The target was a helix-turn-helix transcriptional regulator from Actinomycetota.

Target sequence: MSTAEPITCCAPLDQPVLSAEEAVATAELFKALGDPARVRIVNRLATAGAPVCICDLNGPLGLAQPTVSHHMKKLVDAGLVEREQRGKWAFFSLKRDAVETLAVVADLKGACC

Starting antibody Fv, numbered sequentially along each chain: VH: QVQLQESGPGLVKPSETLSLTCTVSGFSVRVNNVHWVRQAPGKGLEWLGVIFTDGDVDYNTPFTSRLTISVDTSKNQFSLKLSSVTAADTAVYYCARLVNRYGAHWGQGTLVTVSS VL: EIVLTQSPDFQSVTPKEKVTITCRASQSVSNDLHWYQQKPDQSPKLLIKHASTLESGIPSRFSGSGSGTDFTLTINSLEAEDAATYYCQQDYSDPLTFGQGTKLEIK

In silico complex, binder last:
Amino acid sequence: MSTAEPITCCAPLDQPVLSAEEAVATAELFKALGDPARVRIVNRLATAGAPVCICDLNGPLGLAQPTVSHHMKKLVDAGLVEREQRGKWAFFSLKRDAVETLAVVADLKGACC
Amino acid sequence: QVQLQESGPGLVKPSETLSLTCTVSGFSVRVNNVHWVRQAPGKGLEWLGVIFTDGDVDYNTPFTSRLTISVDTSKNQFSLKLSSVTAADTAVYYCARLVNRYGAHWGQGTLVTVSS
Amino acid sequence: EIVLTQSPDFQSVTPKEKVTITCRASQSVSNDLHWYQQKPDQSPKLLIKHASTLESGIPSRFSGSGSGTDFTLTINSLEAEDAATYYCQQDYSDPLTFGQGTKLEIK
């Protein structure tokens, strides 16, 4: 089973010749996690066990709803989070294949640096 | 101790650009948004916009074509620029960290008068 | 845009009276409604956050109640220093909006 499936727009950092396009796509993936609020959102989604309503994130994060919505949009646009509308409220979950992609892209154990 | 302090010229000529700086201390700009709010003399409070921790900005709709909000995180400084000002832009301008779990903190405000 | 409408616009009150100010939102803001006090030539000061939570350092004569669209700020026994303009504010959705203000004066 291949664990290094190509990402249409991202590539592993240890790939010998990284194209400019692959570098841009990979940079956007890391940029999505380059904010403490987004790291905390991912943490809450990864540990929830079920989709989470945006309305349940404000209190624990200490952030107003428009701020959580802003960060959530960044995570959805990056392909890390899936949005599902349930009536009036949106629910969010972490995409499993996105987690695997992130791990593959960042695997530098063989480079030791 | 959270502090925000606005500074800039108190008088701006019509059609020119109003430019203000907000210097903050006592909280991390990496985890707190900064908002700009103004108040025309004798009038109520009007939200101008917010700059998020990642540098993205959301502007109130009437201002989207004239307003620029930015940040220099190395200096803990925020900037507001409002172009093509008229007398209607005369107001006290505030920068603020609005309500979060630690409360709300407002600068003391700076009056900007738009006059020939 | 969520419109916040305060009532009354103005009230002249006697010390030690109970004062009630209302704020009505044009659509639900859950409990994302906050109350500020502003005295002349000062910046707004937070009194109540999230509809009913008293901010640290604010006297207990102030209280807030409500959820959804209808909110109330109560000053249980008015003191002279409470003469000010009061604003409600929502941060349920952008753009953030304020009520038009309620001015309290002492008789």
């Amino acid at each position: 089973m291949s664990t290094a499936e190509p990402i249409t727009c991202c590539a592993p950092l240890d790939q010998p010749v990284l194209s400019a396009e692959e570098a841009v796509a990979t940079a956007e993936l890391f940029k999505a996690l380059g904010d403490p609020a987004r790291v905390r959102i991912v943490n809450r989604l990864a540990t929830a066990g079920a989709p989470v309503c945006i309305c349940d994130l404000n209190g624990p994060l200490g952030l107003a709803q428009p701020t959580v919505s802003h960060h959530m949009k960044k995570l959805v646009d990056a392909g890390l989070v899936e949005r599902e509308q349930r009536g009036k409220w949106a629910f969010f979950s972490l995409k499993r294949d996105a987690v695997e992609t992130l791990a593959v892209v960042a695997d530098l154990k063989g480079a030791c640096c | 101790q959270v502090q925000l302090q606005e500074s800039g010229p108190g008088l701006v000529k019509p059609s020119e650009t109003l430019s203000l700086t907000c210097t903050v201390s006592g909280f991390s700009v990496r985890v707190n948004n900064v908002h700009w709010v103004r108040q025309a003399p004798g009038k109520g409070l009007e939200w101008l916009g917010v700059i998020f921790t990642d540098g993205d900005v959301d502007y109130n709709t009437p201002f989207t074509s004239r307003l620029t909000i930015s940040v220099d995180t190395s200096k803990n400084q925020f900037s507001l620029k409002l172009s093509s000002v008229t007398a209607a832009d005369t107001a006290v301008y505030y920068c603020a960290r609005l309500v979060n779990r630690y409360g709300a903190h407002w600068g003391q405000g700076t009056l900007v008068t738009v006059s020939s | 845009e969520i419109v916040l409408t305060q009532s009354p616009d103005f009230q002249s009150v006697t010390p030690k009276e109970k004062v009630t100010i209302t704020c009505r939102a044009s659509q639900s803001v859950s409990n994302d409604l906050h109350w500020y006090q502003q005295k002349p030539d000062q910046s707004p000061k937070l009194l109540i956050k999230h509809a009913s939570t008293l901010e640290s350092g604010i006297p207990s004569r102030f209280s807030g109640s409500g959820s959804g669209t209808d909110f109330t700020l109560t000053i249980n026994s008015l003191e002279a220093e409470d003469a000010a303009t009061y604003y409600c504010q929502q941060d349920y959705s952008d753009p953030l909006t304020f009520g038009q203000g309620t001015k309290l004066e002492i008789k």

All structures and outcomes described here were predicted, and none was measured.

The first trial, VH p.Phe52Thr in CDR-H2, underperformed the starting design in silico. The phenylalanine had rested against target Thr67 and His70, whereas the threonine variant could not be placed reliably on the target. A small polar side chain probably could not cover this helical surface as the ring had.

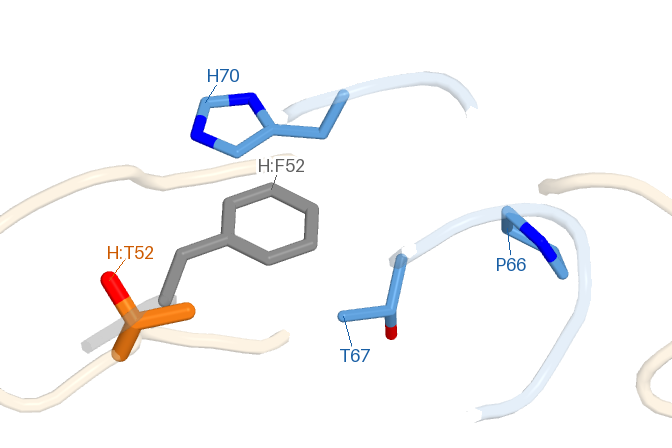
VH p.Phe52Thr laid onto the earlier pose, with the old side chain in gray, the new one in orange and target Pro66, Thr67 and His70 in blue. Only one of the repeated predictions is pictured each time, with dashes for its possible hydrogen bonds; the text goes by what most predictions agree on, which may be fewer bonds.

In CDR-L3, VL p.Asp94Arg was predicted to diminish binding relative to the start. The aspartate had lain against target Pro66, and no dependable complex emerged with arginine. A long, positively charged side chain may have been a poor partner for the compact, nonpolar proline ring.

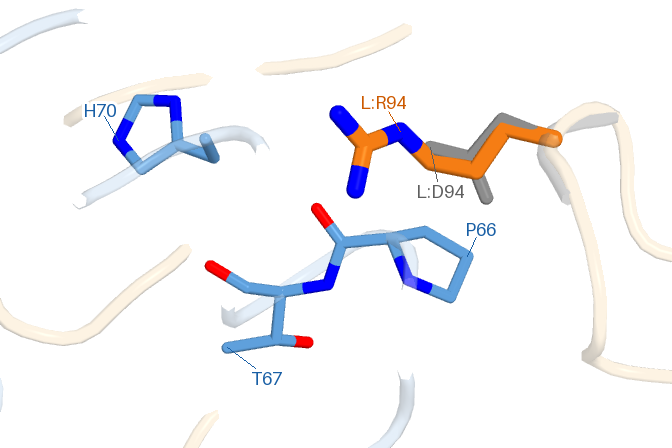
VL p.Asp94Arg laid onto the earlier pose, with target Pro66, Thr67 and His70.

The CDR-H2 edit VH p.Asp54Arg was expected to hurt. Although close to the like charge of target Asp35, the aspartate had formed a salt bridge with target Arg38 and had both hydrogen-bonded to and packed against target His70. The variant's pose was uncertain, but reversing the charge plausibly turned attraction to Arg38 into repulsion.

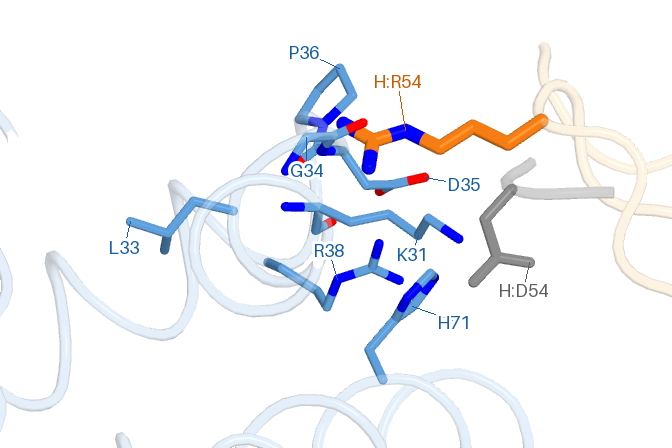
VH p.Asp54Arg superimposed on the earlier pose, among target residues including Asp35, Arg38 and His71.

VL p.Ser93Gly, in CDR-L3, underperformed in silico, leaving the starting design in place. The serine had only grazed target Pro66, so lost contact hardly explained why the variant lacked a well-defined pose. Glycine may instead have loosened a loop whose neighbouring residues met the target.

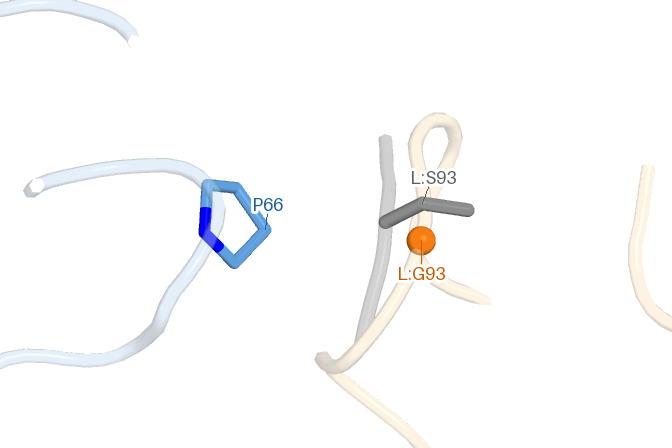
VL p.Ser93Gly beside target Pro66.

At the adjacent position, VL p.Tyr92Arg was predicted to boost binding and gave the best design so far. Tyrosine had packed against target Gln65, and arginine kept that contact while adding a hydrogen bond to the same residue. Its flexible chain and hydrogen-donating guanidinium group probably suited the polar glutamine better.

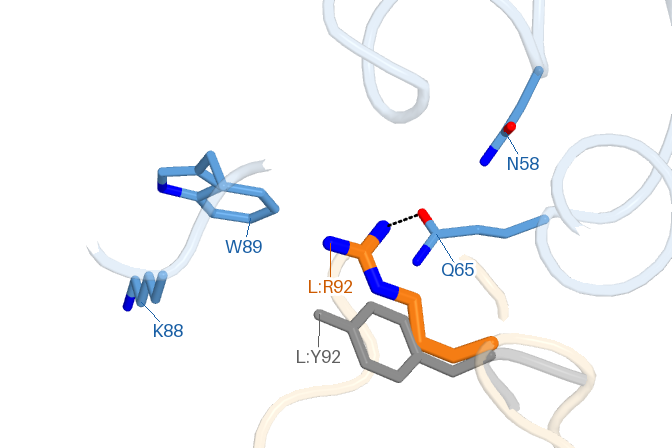
VL p.Tyr92Arg with target Asn58, Gln65, Lys88 and Trp89.

On this new background, VH p.Asp56Glu in CDR-H2 was predicted to diminish binding sharply. The aspartate had sat against target His70 and formed a salt bridge with target Lys74, while the glutamate variant yielded no trustworthy pose. Because the charge was unchanged, the extra methylene group seemed the likely cause, suggesting a site with little tolerance for added length.

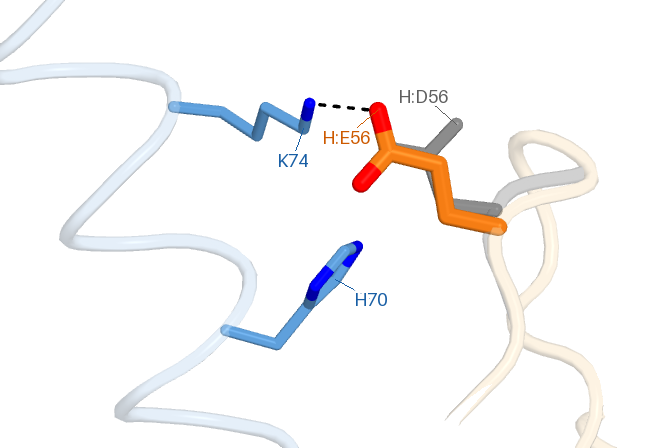
VH p.Asp56Glu with target His70 and Lys74.

The CDR-L3 edit VL p.Asp94Leu outperformed the best design so far in silico and was carried forward. Leucine lay against target Pro66 as aspartate had, but presumably offered the ring a nonpolar partner without the cost of stripping water from a charge. The gain came even though VH Phe52 lost its contact with target Thr67.

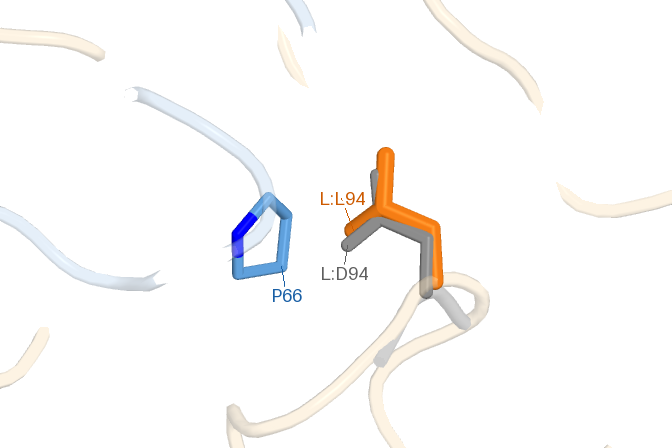
VL p.Asp94Leu beside target Pro66.

Further along that loop, VL p.Leu96Tyr left predicted binding essentially unchanged and was not retained. Leucine had made no consistent contact with the target, and tyrosine only brushed target Ala64 and Pro66, apparently too lightly to matter in this design.

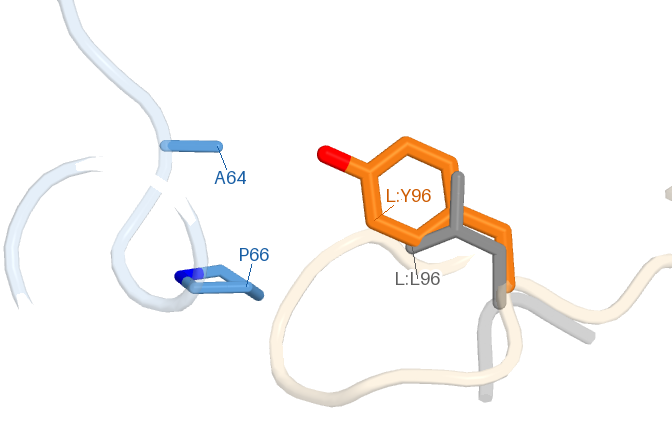
VL p.Leu96Tyr with target Ala64 and Pro66.

VH p.Phe52Leu, in CDR-H2, was expected to hurt severely. The phenylalanine had still packed against target His70, and with leucine the complex could no longer be modelled with confidence. Together with the threonine result, this suggested that the site needed the size or flat face of an aromatic ring, and that hydrophobicity alone was insufficient.

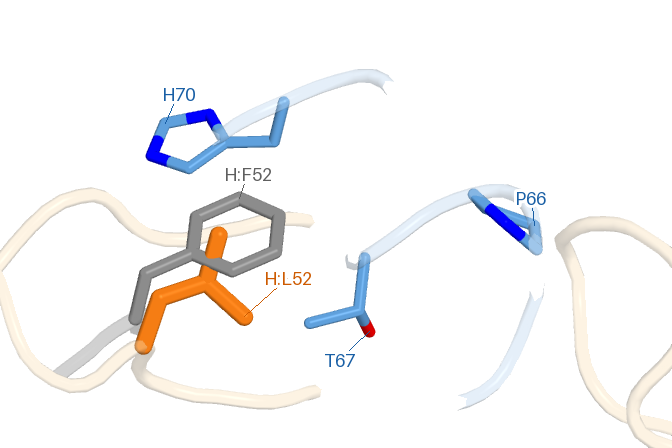
VH p.Phe52Leu with target Pro66, Thr67 and His70.

In the same loop, VH p.Asp54Trp underperformed by a wide margin in silico. It removed the carboxylate that had paired with target Arg38 and hydrogen-bonded to target His70, and no reliable pose remained. Tryptophan and arginine were both larger than aspartate and neither was acidic, so the effects of bulk and lost charge could not be separated.

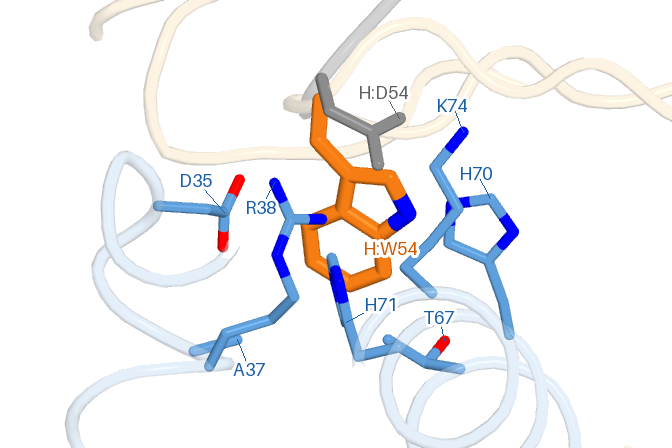
VH p.Asp54Trp laid onto the earlier pose, among target residues including Asp35, Arg38, His70 and Lys74.

The CDR-L3 edit VL p.Ser93Asn was expected neither to help nor to hurt, and serine was kept. Asparagine skimmed target Gln65 as well as Pro66, but remained as peripheral as serine had been. Its tolerance was consistent with glycine having affected the backbone rather than a particular contact.

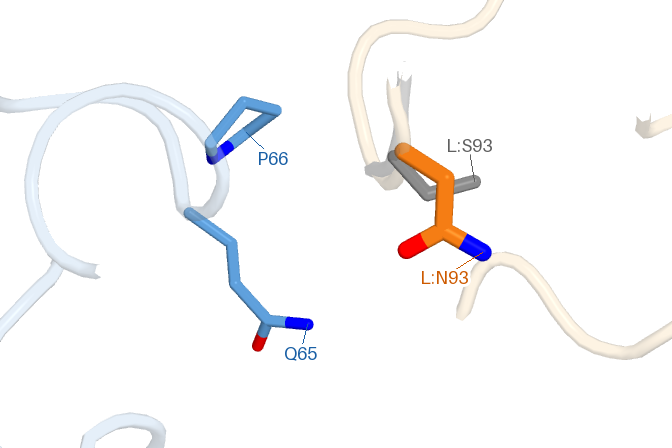
VL p.Ser93Asn with target Gln65 and Pro66.

Back in CDR-H2, VH p.Asp56Thr was predicted to diminish binding and was discarded. Threonine preserved the packing against target His70, and VH Phe52 regained contact with target Thr67, but the salt bridge to target Lys74 disappeared. Read alongside the glutamate variant, this implied that the position favored both a negative charge and a short reach.

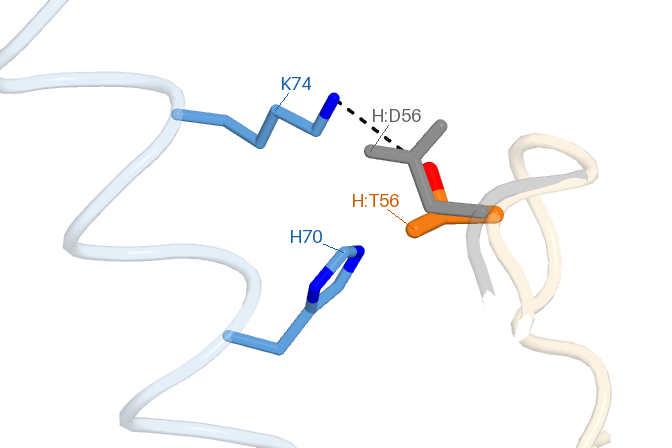
VH p.Asp56Thr with target His70 and Lys74.

In CDR-H1, VH p.Asn33Asp was expected to help, and it joined the two retained VL edits. Both the old and the new side chain hydrogen-bonded to target Thr67, so the contacts alone did not explain the gain. A carboxylate may have accepted that bond from the threonine hydroxyl more readily than the similarly shaped amide.

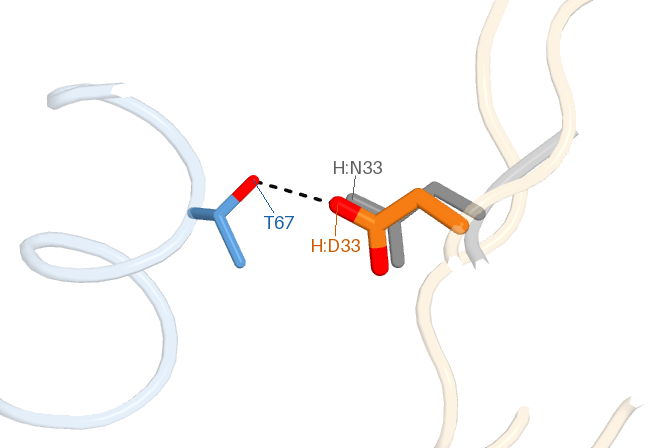
VH p.Asn33Asp beside target Thr67.

VH p.Arg30Phe, also in CDR-H1, performed on a par with the best design so far in silico and was not adopted. Arginine had made glancing contact with target Gly34 and Pro36, and phenylalanine did so only with Pro36. Indifference to so large a chemical change suggested that this edge position contributed little.

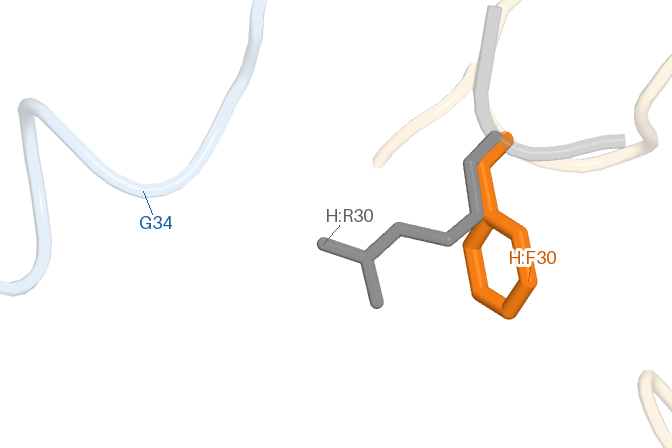
VH p.Arg30Phe near target Gly34.

The CDR-L3 edit VL p.Leu96Tyr, now made in the design carrying VH Asp33, was predicted to boost binding and was kept. As before, tyrosine lightly touched target Ala64 and Pro66 where leucine had made no stable contact. These contacts did not explain why a previously neutral edit now scored a gain, although a dependence on the residue at VH position 33 was possible.

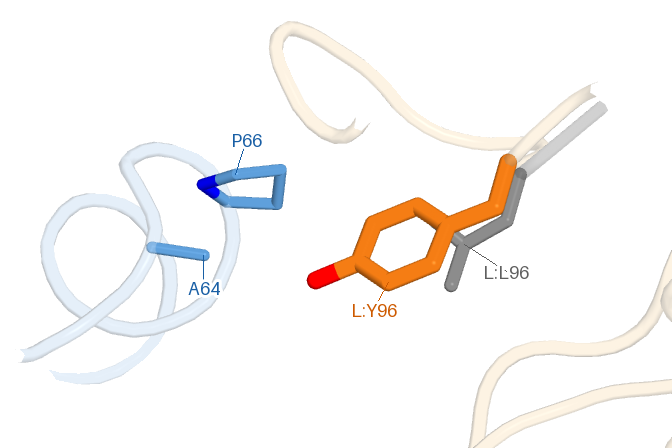
VL p.Leu96Tyr alongside target Ala64 and Pro66.

With VH p.Val31Gln in CDR-H1, predicted binding stayed about level, and valine was retained. Valine had rested on target Pro36, whereas glutamine found no lasting partner on the target. That small nonpolar contact therefore appeared dispensable.

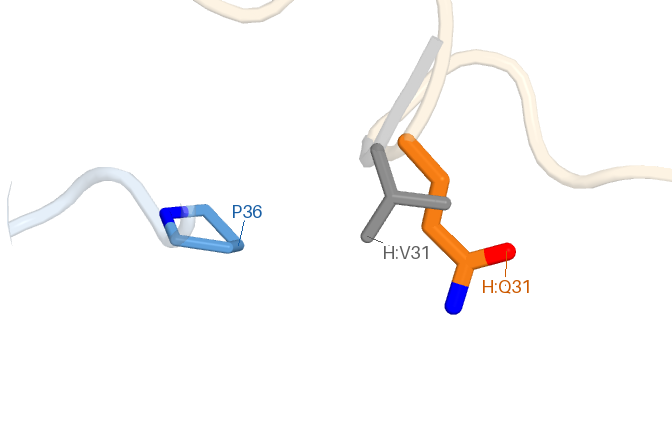
VH p.Val31Gln near target Pro36.

VL p.Leu94Glu, in CDR-L3, underperformed the best design so far in silico and was set aside. Glutamate still lay against target Pro66, and VL Tyr96 now packed against that proline too. Contact alone was evidently not enough: as with aspartate and arginine, a charged group seemed less suited to this spot than leucine.

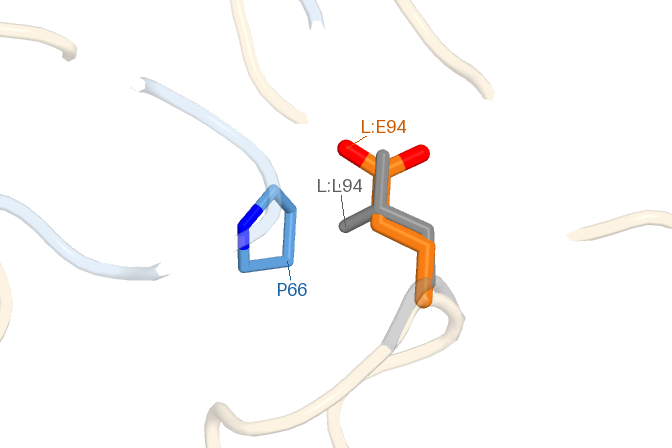
VL p.Leu94Glu beside target Pro66.

The best design overall combined VH p.Asn33Asp with VL p.Tyr92Arg, p.Asp94Leu and p.Leu96Tyr. It far outperformed the start in silico, and its interface was modelled with confidence.

Its sequence was: VH: QVQLQESGPGLVKPSETLSLTCTVSGFSVRVNDVHWVRQAPGKGLEWLGVIFTDGDVDYNTPFTSRLTISVDTSKNQFSLKLSSVTAADTAVYYCARLVNRYGAHWGQGTLVTVSS VL: EIVLTQSPDFQSVTPKEKVTITCRASQSVSNDLHWYQQKPDQSPKLLIKHASTLESGIPSRFSGSGSGTDFTLTINSLEAEDAATYYCQQDRSLPYTFGQGTKLEIK

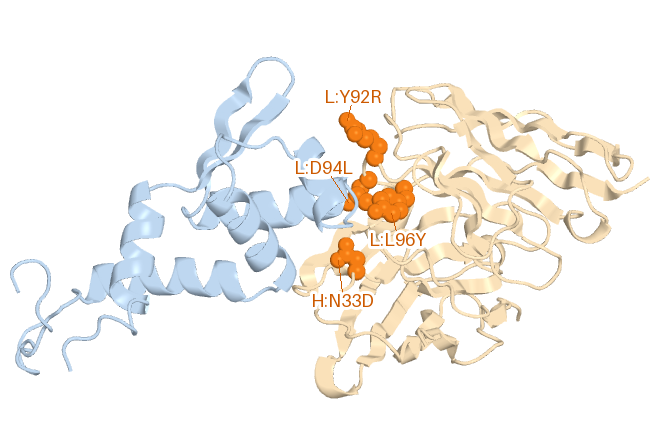
The whole final complex, with the target in pale blue, the binder in pale orange and the side chains that differ from the start as orange spheres.

In this model, VH Phe52 contacted both target Thr67 and His70. Among the positions never varied, VH Thr53 hydrogen-bonded to target Asp35 and VL Asp91 lay against target Ala64. VH Arg101, in CDR-H3, hydrogen-bonded to the backbone of target Leu61 while sitting near the like charge of target Arg40.

Taken together, the predictions favored a binder that engaged the helical stretch from target Gln65 to Lys74, along with target Arg38. On VH, they favored an aromatic ring at position 52 and short acidic side chains at positions 33, 54 and 56, facing target Thr67, Arg38 and Lys74 respectively. On VL, they favored arginine at 92 to hydrogen-bond with target Gln65, nonpolar leucine at 94 against target Pro66 and, in the presence of VH Asp33, tyrosine at 96. VH positions 30 and 31 tolerated the replacements tried. The predictions argued against glycine at VL 93, charge at VL 94, smaller non-aromatic residues at VH 52, bulky non-acidic residues at VH 54, and either lengthening or neutralising VH Asp56.